# Fitting a helical minibinder to a DUF551 protein

A surface that mixes acidic side chains with greasy ones poses an awkward chemical problem. Carboxylates give up their water reluctantly and need polar partners in return, while aromatic rings and prolines are best covered by nonpolar atoms. The site on this DUF551 domain-containing protein from Escherichia has both kinds of chemistry, spread over strands and loops.

Target sequence: MLQSQGNCIKDGWISCSERMPNDKQYVWCWGKSYGWTECDTFEGYYDWSRNKWWAVTDDGEEPASKVTHWMPLPEPPQEVK

Starting binder, 86 residues: SSAESYRRLLIWIYFTLTMRRALRKIKARAKSGKISAKQAKKKIAKLKKTKAKYEAKLKKLLKEGKLEEAEELLEEFREWVLRFLA

The two are predicted to dock like this:
């Protein structure tokens, strides 16, 4: 059963406990980036070889301490032409 | 509602991705030699300043629940970026 077709993806979020993204796939994350005390959203990816989440920022990448949910990035706007 | 929450999230995602893609384009142009490192730094500085201005307005509109206005602002930023990088 495809996750994108089920009601369990009501807000578009996929639980890490149900399914992890592909190796180094850029996704939108719900969790904590480096040094955060509260959860928020950010762009990131999971490195399966290191079993580690990375947050992507304007200035580079930093470790993410916790990611509980993710979603695929939406298709780019029409500016891609 | 959950539909409104998802709509707010998408606005924020597209705003962030617009900035990320713009940064990647500038860096790629510098790496390929199409612009100098100095030119790239100037473009990145202008992009960051403009992004900060739009971000502040976007946060206010989203906090106030003005989703249509937030979407219009997002489109304005996207169009500005396209012209800036043309």
């Amino acid at each position: 059963m495809l996750q994108s077709q089920g009601n369990c993806i009501k807000d578009g979020w996929i639980s890490c406990s149900e399914r992890m993204p592909n190796d180094k796939q850029y996704v939108w994350c719900w969790g904590k980036s480096y040094g955060w005390t509260e959860c928020d959203t950010f762009e990131g990816y999971y490195d399966w070889s290191r079993n580690k989440w990375w947050a992507v920022t304007d200035d580079g990448e930093e470790p993410a301490s916790k990611v509980t949910h993710w979603m695929p990035l939406p298709e780019p706007p029409q500016e891609v032409k | 509602s959950s539909a409104e929450s998802y709509r707010r999230l998408l606005i924020w995602i597209y705003f962030t991705l617009t900035m990320r893609r713009a940064l990647r384009k500038i860096k790629a142009r510098a790496k390929s030699g199409k612009i100098s490192a100095k030119q790239a730094k100037k473009k990145i500085a202008k992009l960051k300043k403009t992004k900060a201005k739009y971000e502040a307005k976007l946060k206010k509109l989203l906090k106030e629940g003005k989703l249509e206005e937030a979407e219009e602002l997002l489109e304005e930023f996207r169009e500005w970026v396209l012209r800036f990088l043309a």

Helix 1 of the binder supplied most of the starting interface, reaching from the target's W28, M71 and P74 to its acidic E43 and D58. Helix 2 met the target's D58 and D59, and helix 3 touched its P77.

All structures and binding effects here were computed with a model, and none was measured. Each variant was compared with its parent, the best design up to that point. Mutations always refer to the binder.

## 1. K51L

With K51L, predicted binding was far weaker. In the parent, this helix 2 lysine formed a salt bridge with the target's D58. Leucine has no charge to offer a carboxylate, a likely reason why the model could no longer place the binder with confidence.

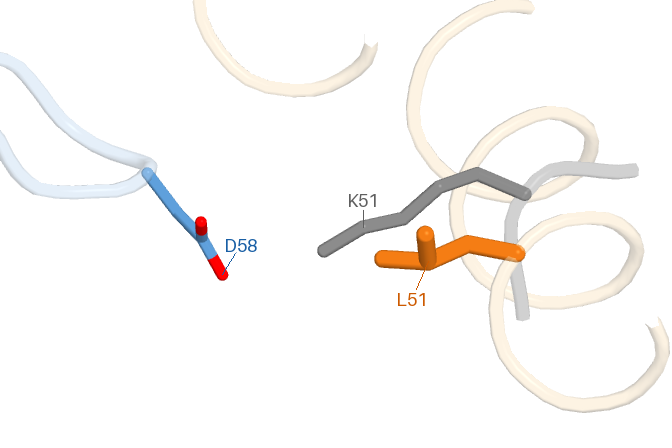
K51L near the target's D58, with the old side chain in gray, the new one in orange and the target in blue. Each close-up shows one of several predicted models, with close polar atoms joined by dashes; the text goes by what most predictions agree on, which may be fewer bonds.

## 2. K48A

K48A ranked far worse. K48, about one turn earlier on helix 2, had paired with the target's D59. Alanine removes both the charge and the reach, and no reliable pose emerged, suggesting that this second ion pair also helped hold the binder in place.

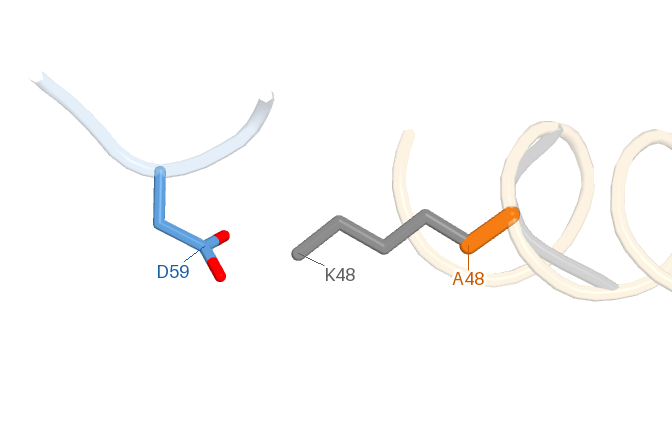
K48A and the target's D59, with the variant laid onto the parent's pose.

## 3. Y14I

The predicted effect of Y14I was strongly negative. On helix 1, Y14 had rested against the target's P74 and P77 and hydrogen-bonded to the backbone of E75. Isoleucine is hydrophobic, but has neither a flat ring to lay against prolines nor a hydroxyl. The variant's pose was uncertain, so either loss could have mattered.

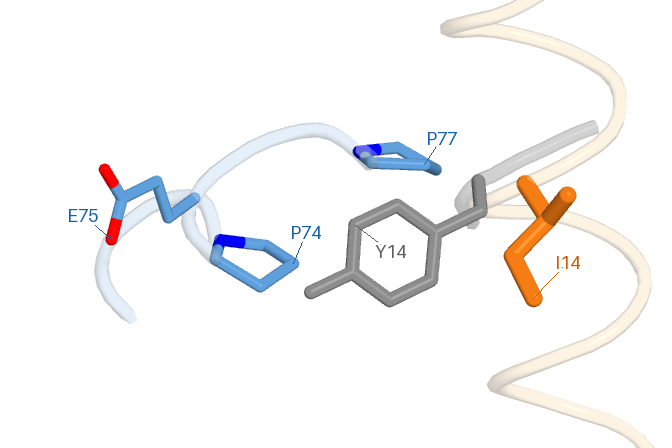
Y14I beside the target's P74, E75 and P77.

## 4. I13Y

I13Y was predicted to bind much worse. I13 of helix 1 had nestled against the target's W28 and P74. Tyrosine is longer and has a polar tip, and may not have fitted that nonpolar space, though no dependable pose was available to confirm it.

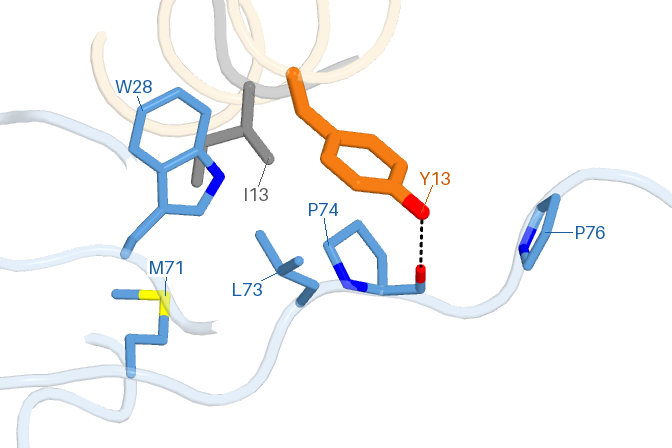
I13Y among the target's W28, M71, L73, P74 and P76.

## 5. R20K

Predicted affinity was far lower with R20K. From helix 1, R20 had formed salt bridges with the target's E43 and D58, hydrogen-bonded to the backbone of V56, and lain against V56 and T57. Lysine kept the charge, yet the binder had no well-defined placement. Its single amine probably could not replace a flat group that donates hydrogen bonds in several directions.

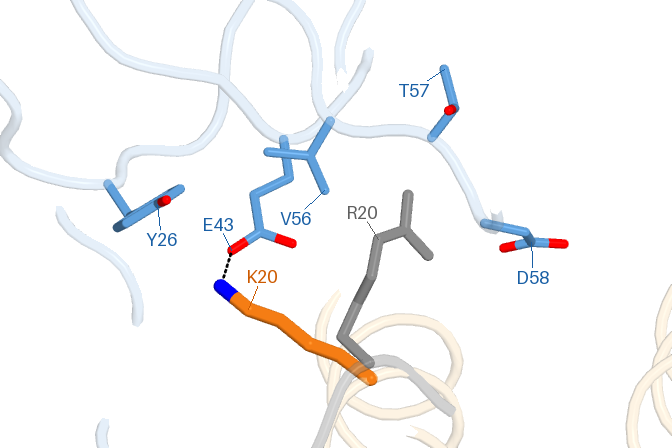
R20K with the target's Y26, E43, V56, T57 and D58.

## 6. K51I

K51I ranked far below the parent. Like leucine, isoleucine could not maintain the salt bridge to the target's D58, and the pose was again unresolved. Changing the shape of the hydrocarbon apparently did nothing to make up for the missing charge.

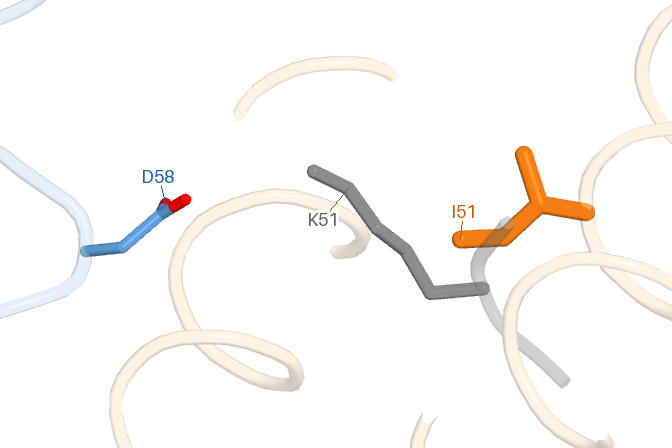
K51I next to the target's D58.

## 7. L82K

L82K left predicted binding essentially unchanged. Neither the leucine nor the lysine at this helix 3 position made lasting contact with the target, so the new charge seemed to have little to act on. The starting design remained the parent.

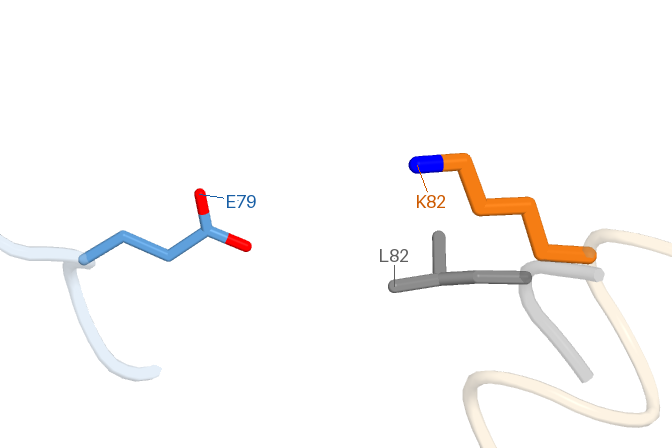
L82K and the target's E79.

## 8. K51Q

For K51Q, predicted affinity was lower. Glutamine can donate hydrogen bonds but cannot reproduce the salt bridge to the target's D58, and the model found no convincing pose. The drop was smaller than with leucine or isoleucine, hinting that polarity was a partial substitute for charge.

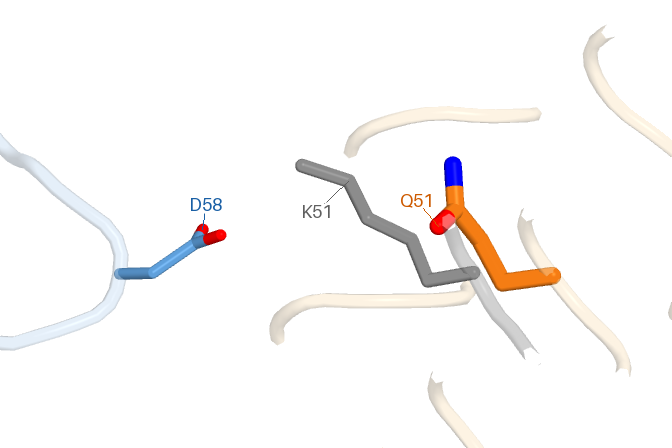
K51Q alongside the target's D58.

## 9. R78W

R78W was predicted to bind better. The helix 3 arginine had leaned on the target's P77 without forming a salt bridge, and the tryptophan instead lay against the target's Q78. A broad ring may have offered a better packing surface at this edge of the site. The variant became the new parent.

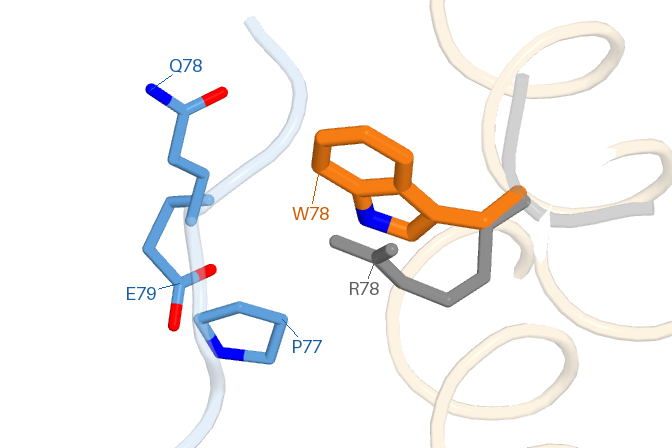
R78W near the target's P77, Q78 and E79.

## 10. T16K

T16K made predicted binding much weaker. The small T16 on helix 1 had sat against the target's W28. A long, charged lysine plausibly crowded that spot or was costly to bury, but the complex was modelled too uncertainly to tell.

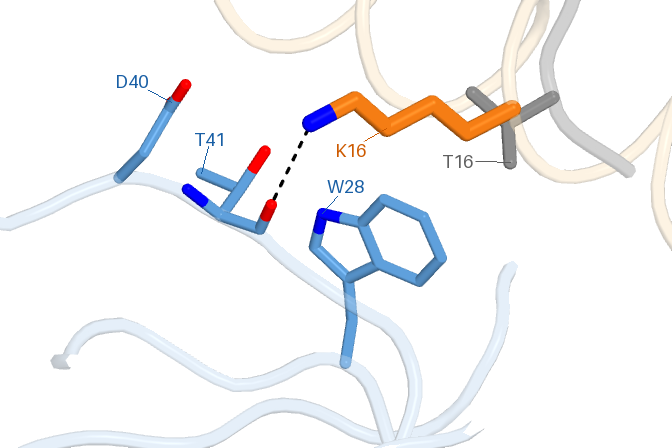
T16K with the target's W28, D40 and T41.

## 11. L82D

L82D ranked worse. Leucine had made no persistent contact, and aspartate only grazed the target's K81, so the contacts did not explain the result. Since lysine had been tolerated here, aspartate's negative charge near an acidic target, or its poor fit in helices, might have been responsible.

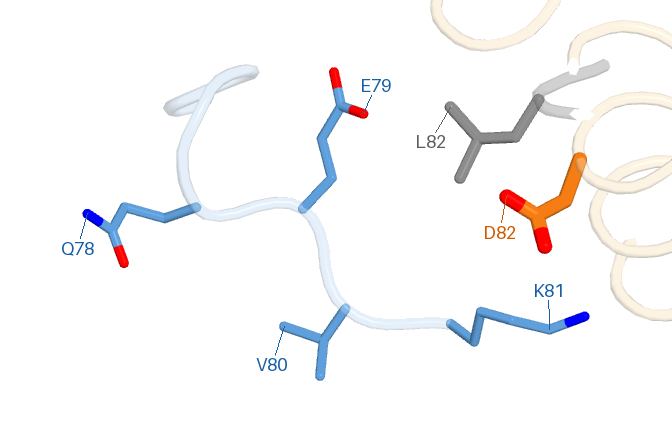
L82D and the target's Q78, E79, V80 and K81.

## 12. R20H

Predicted affinity was higher with R20H. Histidine replaced arginine's salt bridges to the target's E43 and D58 with hydrogen bonds, and still lay against V56 and T57, although the bond to the V56 backbone disappeared. Elsewhere, the binder's L17 gained contact with the target's E43, while its L9 left the target's T41.

Histidine and arginine both have flat groups with more than one nitrogen, which lysine lacks. Hydrogen-bond geometry therefore seemed to count for more than charge here. R20H joined R78W in the parent.

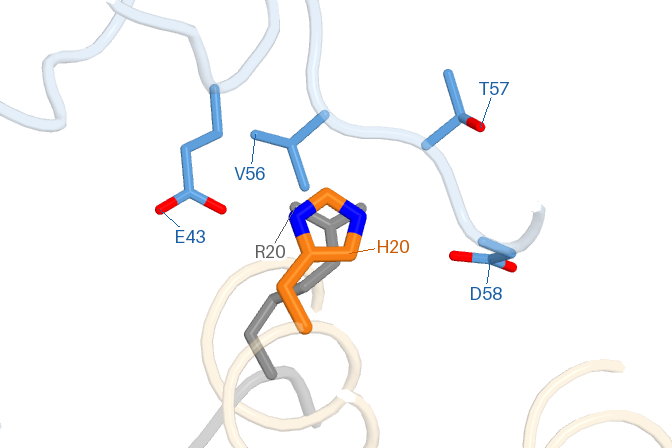
R20H among the target's E43, V56, T57 and D58.

## 13. W12M

The predicted effect of W12M was negative. In this parent, W12 on helix 1 touched the target's W28, whereas methionine made no consistent contact. The slimmer, more flexible side chain probably could not replace the packing between aromatic rings.

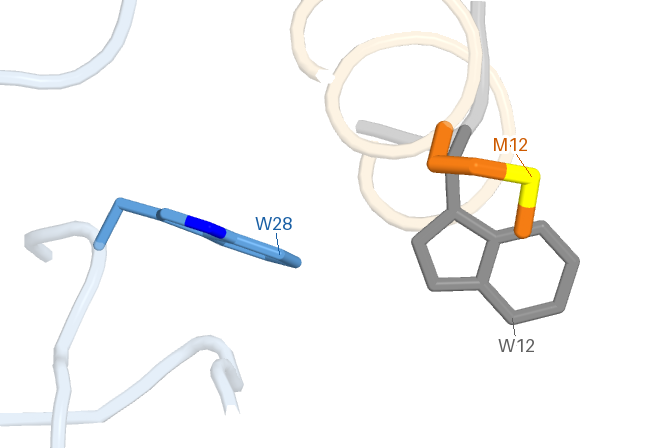
W12M beside the target's W28.

## 14. K51R

K51R ranked about level with the parent. Arginine preserved the salt bridge to the target's D58, while the binder's H20 lost touch with the target's T57. Of the substitutions tried at position 51, only this one kept the charge and only this one held its rank, pointing to charge as the requirement. The parent retained lysine.

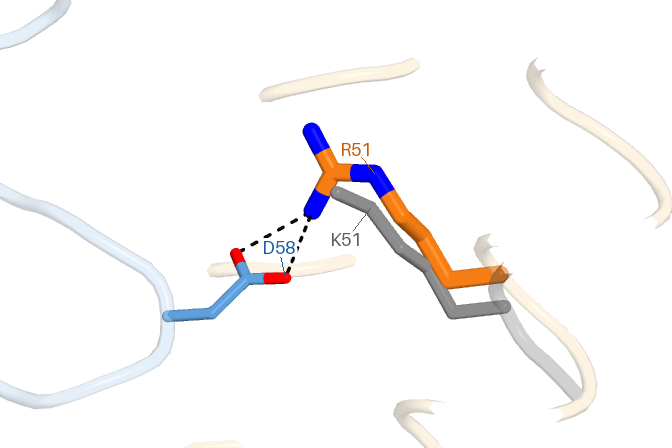
K51R and the target's D58.

## 15. R24W

R24W gave stronger predicted binding. R24 on helix 1 had rested on the target's Y26 and formed a salt bridge with its E43. Tryptophan kept only the Y26 contact, but the pose shifted: the binder's R21 took over the pairing with E43, and its H20 lost contact with the target's T57.

The gain may have come from aromatic packing, with a neighbor covering the acid, though the shift made the cause hard to isolate. R24W was carried forward.

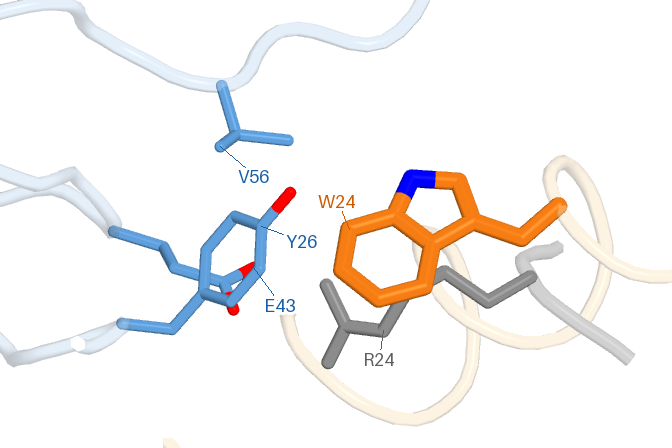
R24W with the target's Y26, E43 and V56.

## 16. Y6K

Y6K made no real difference to predicted affinity. Early in helix 1, Y6 had touched the target's D11 and M71 in the starting design, but it had no stable contact in this parent. Lysine found none either, and the mutation was not kept.

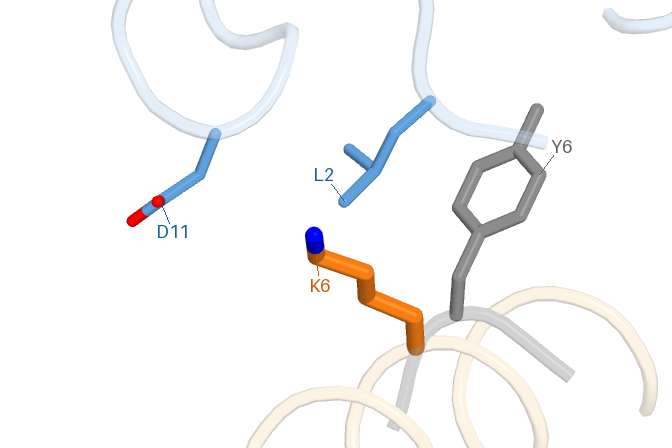
Y6K near the target's L2 and D11.

## 17. Y14Q

Y14Q was predicted to bind worse. Tyrosine had covered the target's P74, P76 and P77 while hydrogen-bonding to the E75 backbone. Glutamine kept that bond but, of the prolines, reached only P77, which the binder's W78 now also touched. Together with the steeper fall for isoleucine in an earlier parent, this suggested that both the ring and the hydrogen bond contributed.

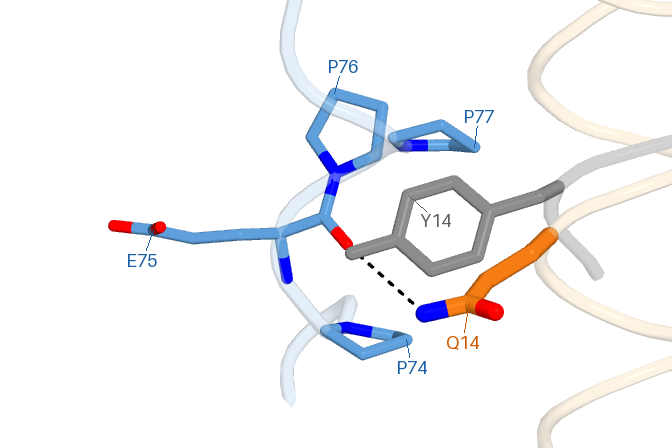
Y14Q beside the target's P74, E75, P76 and P77.

## The resulting design

The best design came from variant 15 and carried R20H + R24W + R78W. It ranked far better than the start, and its interface was predicted with confidence.

Final sequence: SSAESYRRLLIWIYFTLTMHRALWKIKARAKSGKISAKQAKKKIAKLKKTKAKYEAKLKKLLKEGKLEEAEELLEEFWEWVLRFLA

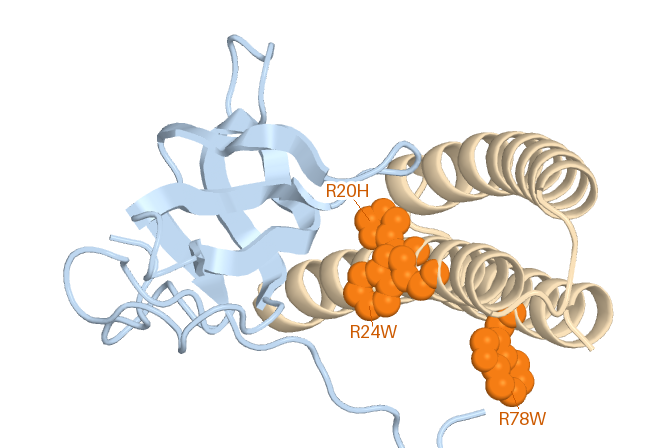
The whole final complex, with the target in pale blue, the binder in pale orange and the side chains that differ from the start as orange spheres.

## What this target wants from a binder

The predictions favored a closely fitted, largely nonpolar face on helix 1. The binder's W12, I13 and T16 covered the target's W28, with aromatic bulk preferred at 12 and compact side chains at 13 and 16. Along the target's proline-rich loop, Y14 supplied both a ring and a backbone hydrogen bond. The binder's L9, L10, L17, M19 and L23 added packing but were not tested.

At the acidic end, the model preferred lysine at binder position 48 for the target's D59, and lysine or arginine at 51 for its D58. It favored histidine at 20, which in the final complex hydrogen-bonded to the target's E43 and touched V56. Tryptophan was preferred at 24, against the target's Y26, with the binder's R21 pairing with E43. It was also preferred at 78, although that residue had no steady contact in the final model.

Binder positions 6 and 82 tolerated lysine. The predictions argued against neutralizing 48 or 51, removing the rings at 12 or 14, and introducing tyrosine at 13, lysine at 16 or 20, or aspartate at 82.